# Mutating an antibody Fv against Ras and Rab interactor 2

The surface covered by this antibody Fv lay on the Ras-associating domain of human Ras and Rab interactor 2. It was formed mainly by helices and loops, and it mixed many acidic side chains with tyrosines and isoleucines.

Target sequence: FQNYLRVAFQEVNSGCTGKTLLVRPYITTEDVCQICAEKFKVGDPEEYSLFLFVDETWQQLAEDTYPQKIKAELHSRPQPHIFHFVYKRIKN

Starting Fv: VH: QVQLVQSGAEVKKPGSSVKVSCKASGYTFRNYYIHWVRQAPGQGLEWIGVIYPGEGITAYNQKFKGRATITADKSTSTAYMELSSLRSEDTAVYYCARFAKLFRAKPDDVAVWGQGTLVTVSS VL: QIQLTQSPSSLSASVGDRVTITCSASSSVTYVYWYQQKPGKAPKAWIYKTSNLASGVPSRFSGSGSGTDYTLTISSLQPEDFATYYCQQKYENMLTFGGGTKVEIK

Modelled complex:
């Protein structure tokens, strides 16, 4: 089965746009970044990464991590967590 | 120094299976993908599939789905590719390789190929 | 599936010639990688991330391109450059190779 991953694109001081990506079940953060660079048409993909925003904090995801596993873990918690995957520039 | 050392040449009959090994050294085996690529005599490079040894996650070229099985043994830092139901057109050199990271790769992150394993399928 | 079409499939050239090999993708790719292969040997990393030379690759080699169109150029062909060159791309850790370009002595 294919899976879906919702990713927001954040660009300098503007509203975010989001896309639902159709992905393989075991896609890595590196793979998501590649898809996002193409879908959001960024010209400098080396300057972007995938971030997790959860509990009011940001975490840059390492390229060998699995967003679908992270999502599943967050959904399995006893209390609801609001979280977002965000494709955005690596700060400076 | 990153090294991939493959098992020796094999001669097989049609209908049988072959399992090629690829022993990795010089890096953290479980953290990098290992790809399998073959090259028939006088032909180009053809991707077979990939494994991420840390999670055992695989993907295959559709052409080889159902016949190819890629595995890894983290305790020996060894990847394997098994191809079943062999035919004469499966005669090729089979390579394992670790390729560069897509983003922010440095000069030391370039592809490293194994030496190749000749598999000959004939009666 | 992203297809890579290399052109030409083979060429004959003299030492000192400028040689250009093209790699055309069926849809936009992030980077193209190039490998050099000599007969009986495994391929060797040559150019990574479109334009970066692998360690030990002579400066007469260069790579360029974006989107769907990529090139490998040899500014002044040397005897050791006669080989087959392959382009490659990676998408979701699945690889596609070009058909190869064999560079031969004229």
């Amino acid at each position: 089965f294919q899976n879906y991953l919702r990713v927001a694109f954040q660009e300098v001081n503007s509203g975010c746009t989001g896309k639902t990506l159709l992905v393989r079940p075991y896609i890595t953060t590196e793979d998501v970044c590649q898809i996002c660079a193409e879908k959001f048409k960024v010209g400098d993909p080396e300057e972007y990464s995938l971030f997790l925003f959860v509990d009011e904090t940001w975490q840059q995801l390492a390229e060998d991590t699995y967003p679908q596993k992270i999502k599943a873990e967050l959904h399995s918690r006893p209390q609801p967590h609001i979280f977002h995957f965000v494709y955005k520039r690596i700060k400076n | 120094q990153v090294q991939l050392v493959q098992s020796g040449a094999e001669v097989k009959k049609p209908g049988s299976s072959v399992k090629v090994s690829c022993k990795a050294s010089g890096y953290t085996f479980r953290n990098y993908y290992i790809h399998w690529v073959r090259q028939a005599p006088g032909q180009g490079l053809e991707w077979i599939g990939v494994i991420y040894p840390g999670e055992g996650i695989t993907a295959y070229n559709q052409k080889f789905k159902g016949r190819a099985t890629i595995t890894a043994d983290k305790s020996t830092s060894t990847a394997y590719m098994e191809l079943s139901s062999l035919r004469s057109e499966d005669t090729a050199v089979y390579y394992c390789a670790r390729f560069a990271k897509l983003f922010r790769a440095k000069p030391d992150d370039v592809a490293v190929w194994g030496q190749g394993t000749l598999v000959t399928v004939s009666s | 599936q992203i297809q890579l079409t290399q052109s030409p499939s083979s060429l004959s050239a003299s030492v000192g010639d400028r040689v250009t090999i093209t790699c055309s993708a069926s849809s936009s790719v992030t980077y193209v990688y190039w490998y050099q292969q000599k007969p009986g040997k495994a391929p060797k990393a040559w150019i990574y991330k479109t334009s970066n030379l692998a360690s030990g690759v002579p400066s007469r080699f260069s790579g360029s391109g974006s989107g769907t169109d990529y090139t490998l150029t040899i500014s002044s062909l040397q005897p050791e450059d006669f080989a087959t060159y392959y382009c490659q791309q990676k998408y979701e850790n699945m690889l596609t190779f070009g058909g190869g370009t064999k560079v031969e002595i004229k």

All structures and binding effects described here are model predictions, and experiments might show something different. Numbering is sequential along each chain. Antibody residues are labelled VH or VL, and unlabelled residues belong to the target.

At the start, CDR-H2 covered Tyr26, Tyr66 and Lys69, while CDR-H3 reached Glu30, Gln34, Glu46 and Glu63. The VL loops engaged Arg24, Glu46 and the helix bearing Gln34. Each mutation was made on the best design so far, called the template.

## VH Tyr33Trp

VH Tyr33, in CDR-H1, grazed Thr28 and Tyr66. Predicted binding with tryptophan was level with that of the template, which was kept. The larger ring rested against Thr28, and VL gained one hydrogen bond but lost another, apparently for no net benefit.

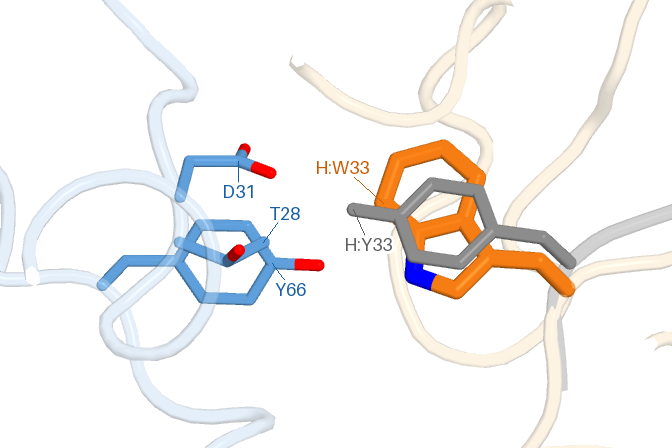
VH Tyr33Trp is shown with the old side chain in gray, the new one in orange, and target residues Thr28, Asp31 and Tyr66 in blue. Throughout, dashed lines are the polar contacts of just the one model drawn; only those that persist from model to model count as bonds in the text.

## VH Tyr52Asn

In CDR-H2, VH Tyr52 lay against Tyr66. On its replacement by asparagine, modelled binding improved, and this design became the template. The amide hydrogen-bonded to Tyr66, and the backbone of VL Asn93 gained a bond to Asp31. A short polar group probably suited this site better than a ring.

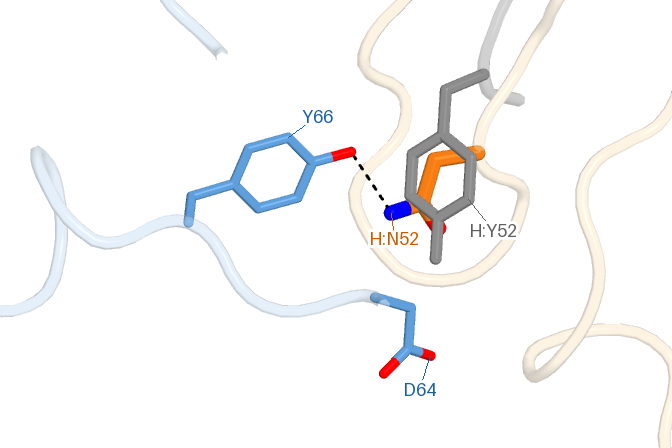
VH Tyr52Asn is shown beside the target's Asp64 and Tyr66.

## VH Asn31Ser

VH Asn31 of CDR-H1 made only marginal contact with Asp64. With serine, the Fv was predicted to bind about as tightly, and the template stayed. The contact remained marginal, suggesting that neither residue contributed much.

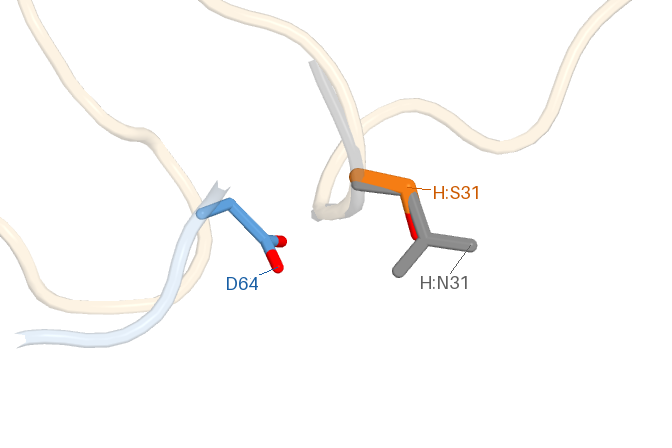
VH Asn31Ser is shown near the target's Asp64.

## VH Lys101Asn

VH Lys101, in CDR-H3, brushed Glu30 and Glu63. Computed binding for the asparagine variant was far weaker than for the template, so lysine was retained. The variant could not be placed reliably on the target, leaving its contacts unknown. Lysine may have complemented the acidic surface or supported the loop's shape.

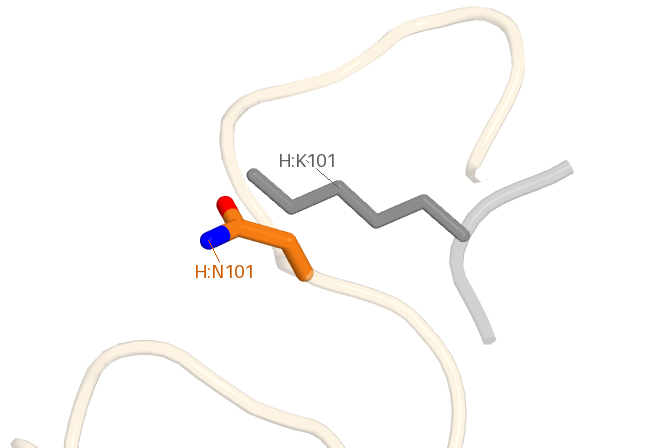
VH Lys101Asn is shown with the previous Fv superimposed on the new pose.

## VH Tyr33Gln

VH Tyr33 now lay at the fringe of Thr28, Asp64 and Tyr66. When glutamine took its place, predicted binding improved, and the mutation joined VH Tyr52Asn in the template.

Glutamine itself only skimmed Thr28 and Tyr66. Elsewhere, VH Ala59 settled against Tyr26, VL Lys90 formed a salt bridge with Asp31, and VL Tyr91 hydrogen-bonded to Glu38. Removing aromatic bulk, which tryptophan had preserved, may have let the Fv seat better.

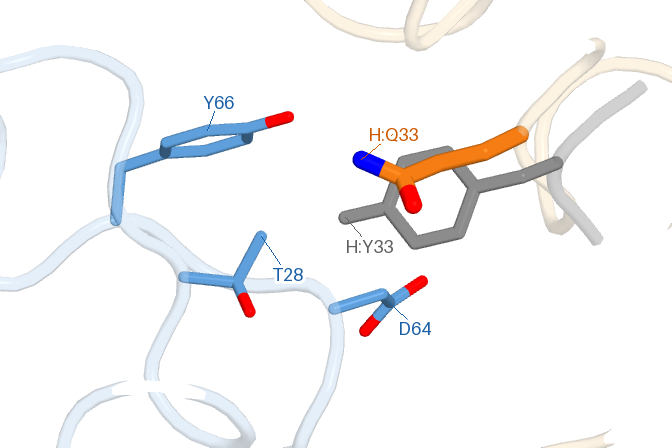
VH Tyr33Gln is shown with the target's Thr28, Asp64 and Tyr66.

## VH Leu102Lys

VH Leu102 of CDR-H3 packed against Glu30 and Gln34, and its backbone hydrogen-bonded to Glu30. With lysine, the Fv was predicted to bind far less tightly, and the mutation was dropped.

Lysine kept those contacts and added a salt bridge to Asp31 and a hydrogen bond to Gln34. However, VH Phe103 exchanged Glu46 for Glu63, and VH Arg104 lost its hydrogen bonds to Glu46. The local gains seemed to come at the cost of displacing the neighbouring residues.

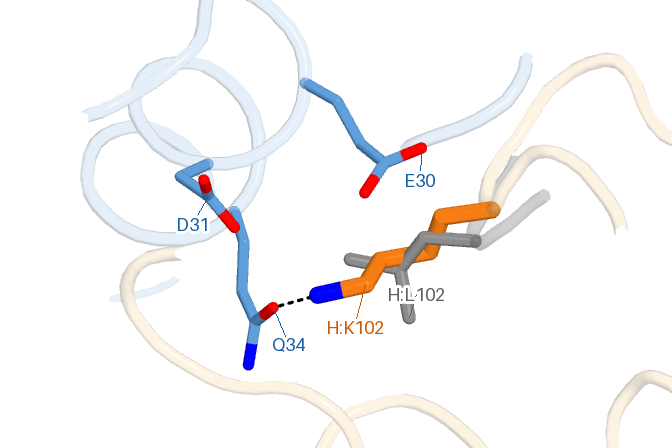
VH Leu102Lys is shown with the target's Glu30, Asp31 and Gln34.

## VL Asn93Leu

In CDR-L3, VL Asn93 hydrogen-bonded to the backbone of Tyr26 and, through its own backbone, to Asp31. Modelled affinity with leucine was lower than for the template, which was kept. Leucine pressed against Tyr26, Ile27 and Asp31 but made neither bond. Nonpolar packing was probably a poor substitute beside a carboxylate.

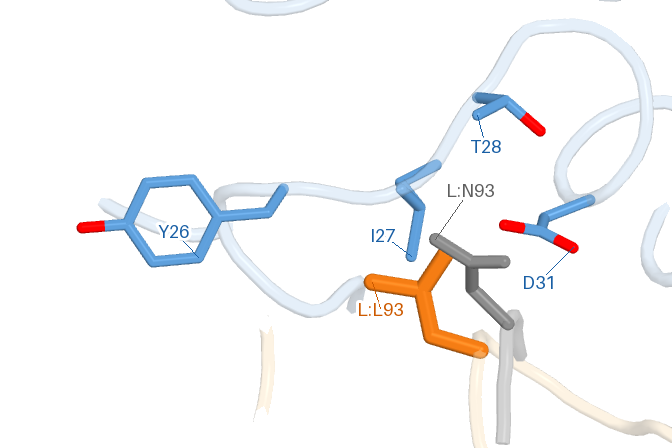
VL Asn93Leu is shown with the target's Tyr26, Ile27, Thr28 and Asp31.

## VL Met94Trp

The adjacent VL Met94 rested on Tyr26. On mutation to tryptophan, computed binding worsened, so methionine stayed. The indole left Tyr26 and scarcely reached Arg24, and the contacts that had accompanied VH Tyr33Gln disappeared. Its bulk may have disturbed the seating of the Fv.

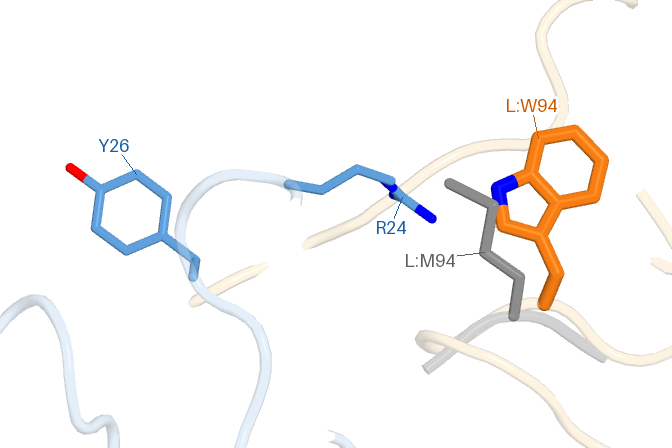
VL Met94Trp is shown beside the target's Arg24 and Tyr26.

## VL Met94Leu

VL Met94, still against Tyr26, was next changed to leucine. The Fv was predicted to bind about as tightly, and the template was unchanged. Leucine made no lasting target contact, which suggested that methionine's packing was dispensable and that tryptophan's penalty came from its size.

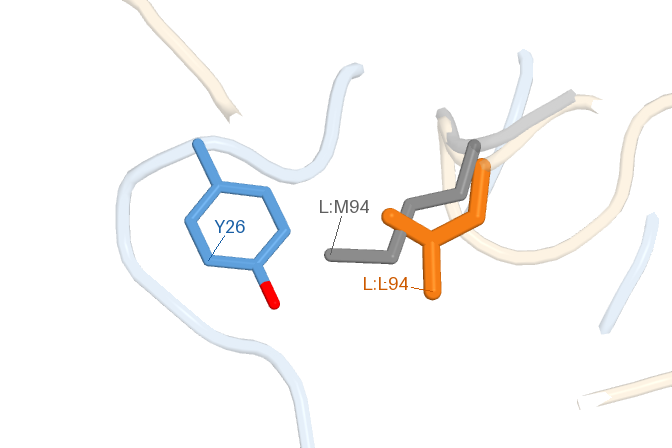
VL Met94Leu is shown near the target's Tyr26.

## VL Asn93Ser

VL Asn93 spanned the Tyr26 backbone and Asp31. Predicted affinity for the serine variant was higher than for the template, and the mutation was carried forward.

Serine gave up Tyr26 but hydrogen-bonded to Asp31 through both backbone and side chain. VL Thr30 gained packing against Gln34, although VL Lys90 lost its salt bridge to Asp31. The short hydroxyl side chain probably placed a donor at a good distance from the carboxylate.

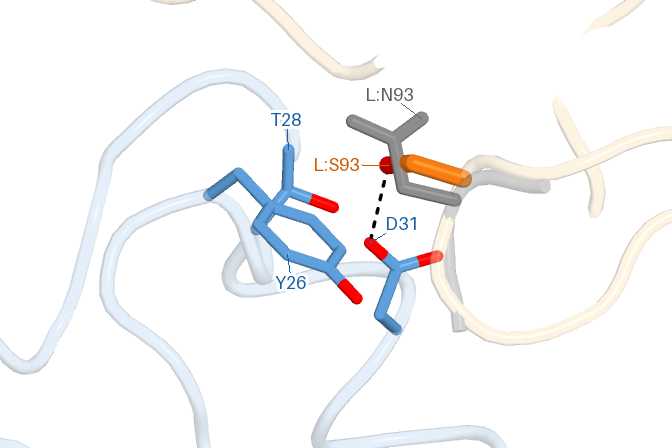
VL Asn93Ser is shown with the target's Tyr26, Thr28 and Asp31.

## VH Leu102Lys alongside VL Ser93

In the new template, VH Leu102 still lay against Glu30 and Gln34. When lysine was substituted, modelled binding worsened, and leucine was retained. Lysine added a hydrogen bond to Gln34 and VH Lys101 paired with Asp64, but VH Arg104 lost its backbone bond to Glu46 and its salt bridge to Glu63. Disruption of this arginine was a plausible cause in both backgrounds.

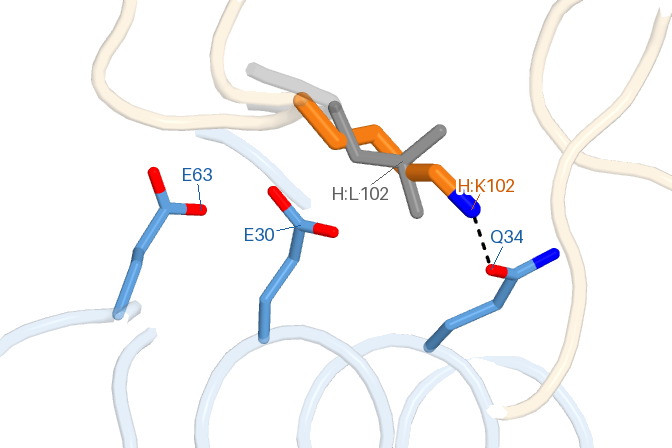
VH Leu102Lys is shown with the target's Glu30, Gln34 and Glu63.

## VL Thr30Ser

VL Thr30 of CDR-L1 both hydrogen-bonded to and packed against Gln34. With serine, the Fv was expected to bind slightly less tightly, so threonine stayed. The bond survived but the packing did not, consistent with a small contribution from threonine's methyl group.

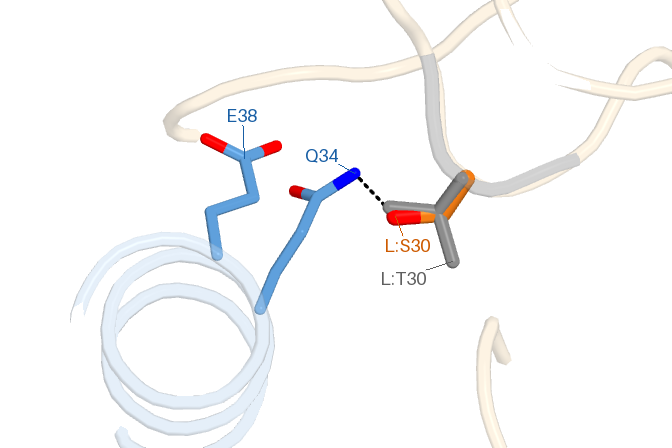
VL Thr30Ser is shown beside the target's Gln34 and Glu38.

## VL Ser93Gln

VL Ser93 held Asp31 through its hydroxyl and backbone. Computed affinity with glutamine fell below that of the template, which was kept. Glutamine reached Thr28 and the Tyr26 backbone but lost the side-chain bond to Asp31. Like asparagine, it seemed to carry its polar group too far out.

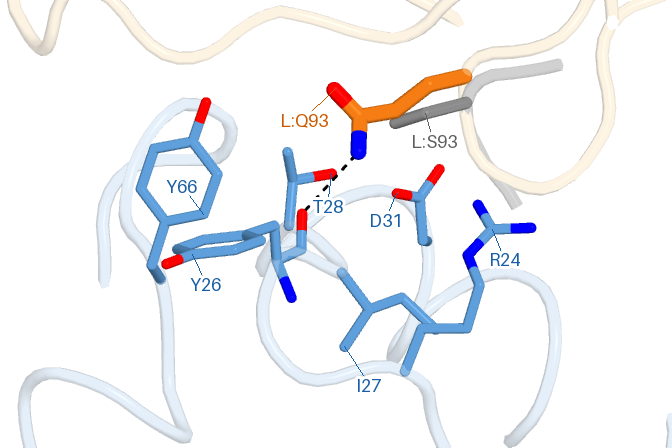
VL Ser93Gln is shown among target residues including Tyr26, Thr28 and Asp31.

## VH Lys101Pro

VH Lys101 remained in light contact with Glu30 and Glu63. On changing it to proline, predicted binding declined, and the design was set aside. Proline only grazed Glu30, while VH Arg104 lost its backbone bond to Glu46 and its packing against Ile90. As with asparagine, lost charge or altered loop shape could have been responsible.

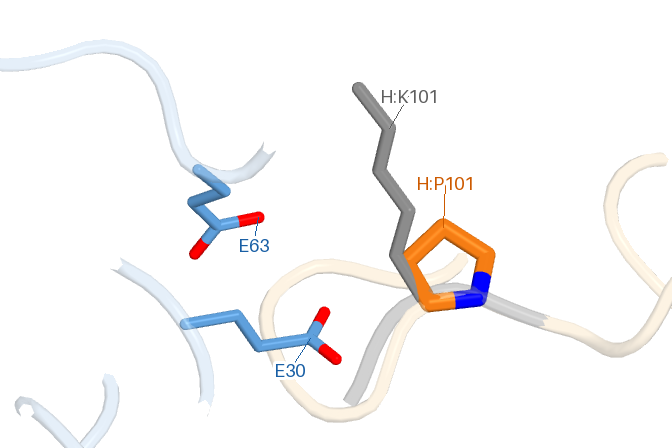
VH Lys101Pro is shown near the target's Glu30 and Glu63.

## VH Ala59Val

VH Ala59, in CDR-H2, sat against Tyr26. With valine, the Fv was predicted to bind less tightly, so alanine stayed. Valine lost Tyr26 and merely brushed Arg24. VL Glu92 gained contacts with Arg24, but packing was lost at Ile27, Gln34 and Lys69, suggesting that the branched side chain had shifted the interface.

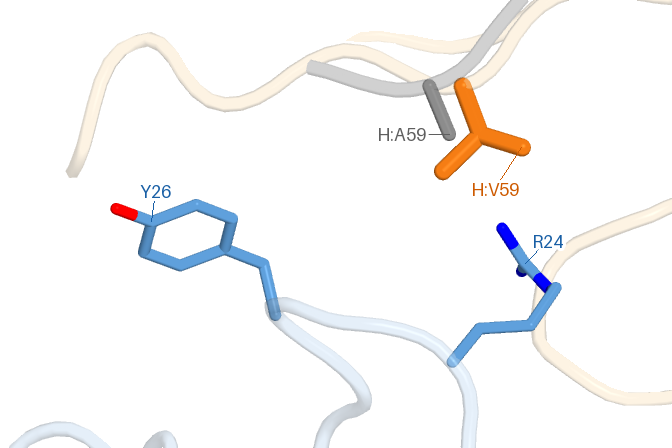
VH Ala59Val is shown beside the target's Arg24 and Tyr26.

## VH Leu102Ile

VH Leu102, the partner of Glu30 and Gln34, was exchanged for its isomer. Modelled affinity was level with that of the template, which was retained. Isoleucine kept the Glu30 contacts but not the packing against Gln34. Unlike lysine, it preserved the contacts of VH Arg104, which may explain its tolerance.

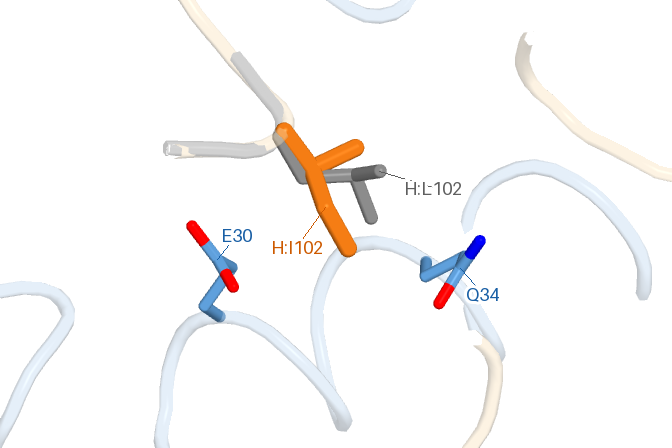
VH Leu102Ile is shown with the target's Glu30 and Gln34.

## VH Asn52Phe

VH Asn52 now packed against Tyr66 and hydrogen-bonded to both that residue and the Asp64 backbone. When phenylalanine replaced it, computed binding weakened, and asparagine was kept. The ring lay against both residues but formed neither bond. Together with the tyrosine result, this pointed to a preference for a compact hydrogen-bonding group.

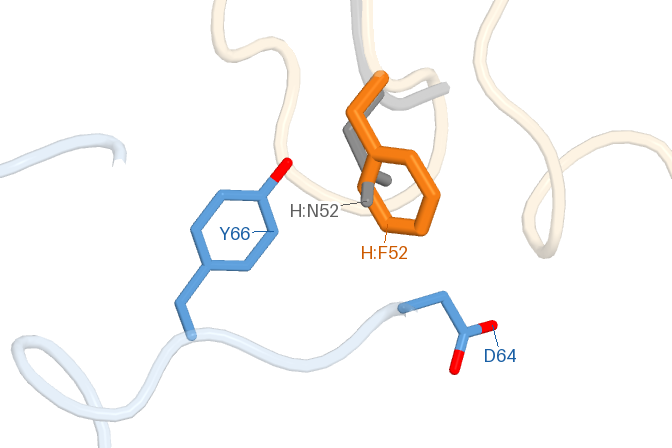
VH Asn52Phe is shown beside the target's Asp64 and Tyr66.

## VL Tyr91Thr

VL Tyr91 of CDR-L3 covered Gln34 and Ile35. With threonine, the Fv was predicted to bind less tightly, and the template stood. Threonine hardly reached Gln34, and VH Arg104 lost contacts with Glu46, Tyr48 and Ile90. The broad ring had probably helped to steady the Fv on the helix.

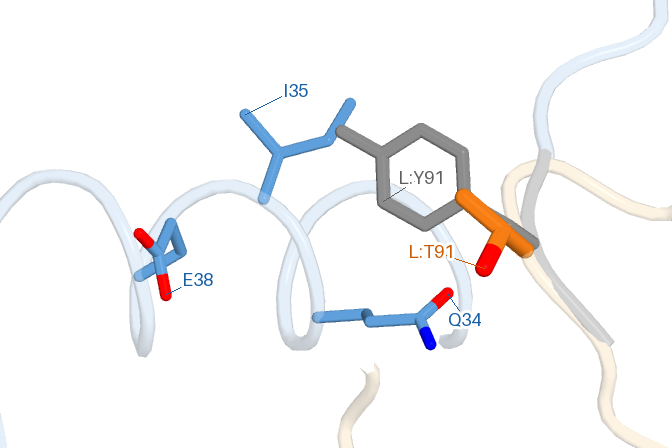
VL Tyr91Thr is shown with the target's Gln34, Ile35 and Glu38.

## The design with VH Tyr33Gln, VH Tyr52Asn and VL Asn93Ser

The highest-ranked design carried these three mutations. Its interface was modelled with confidence, and its predicted binding was far better than that of the starting Fv.

Final Fv: VH: QVQLVQSGAEVKKPGSSVKVSCKASGYTFRNYQIHWVRQAPGQGLEWIGVINPGEGITAYNQKFKGRATITADKSTSTAYMELSSLRSEDTAVYYCARFAKLFRAKPDDVAVWGQGTLVTVSS VL: QIQLTQSPSSLSASVGDRVTITCSASSSVTYVYWYQQKPGKAPKAWIYKTSNLASGVPSRFSGSGSGTDYTLTISSLQPEDFATYYCQQKYESMLTFGGGTKVEIK

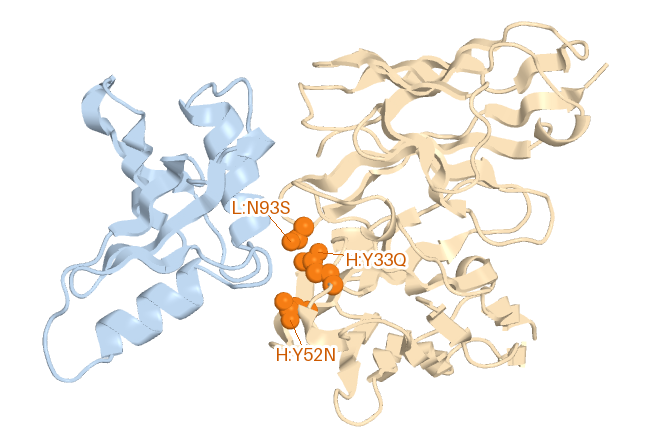
The final complex is shown with the target in pale blue, the Fv in pale orange, and the side chains that differ from the start as orange spheres.

## What the predictions favored

The predictions favored positive charges placed to meet the target's acids: VH Arg104 at Glu63, VL Lys49 at Glu46 and VL Lys90 at Glu30. Lysine was also preferred at VH 101 despite its slight contacts. Around Gln34, packing came from VH Phe103, an aromatic ring at VL 91 and, less importantly, VL Thr30, while either leucine or isoleucine served at VH 102.

Short polar side chains were favored where they could hydrogen-bond directly, with asparagine at VH 52 for Asp64 and Tyr66, and serine at VL 93 for Asp31. Glutamine ranked above the aromatic residues at VH 33, and alanine suited VH 59 against Tyr26.

The changes to avoid, by these predictions, were rings at VH 52, longer side chains at VL 93, added bulk at VH 59 or VL 94, and lysine at VH 102. Even on this acidic surface, a new salt bridge did not appear to repay the disturbance of CDR-H3.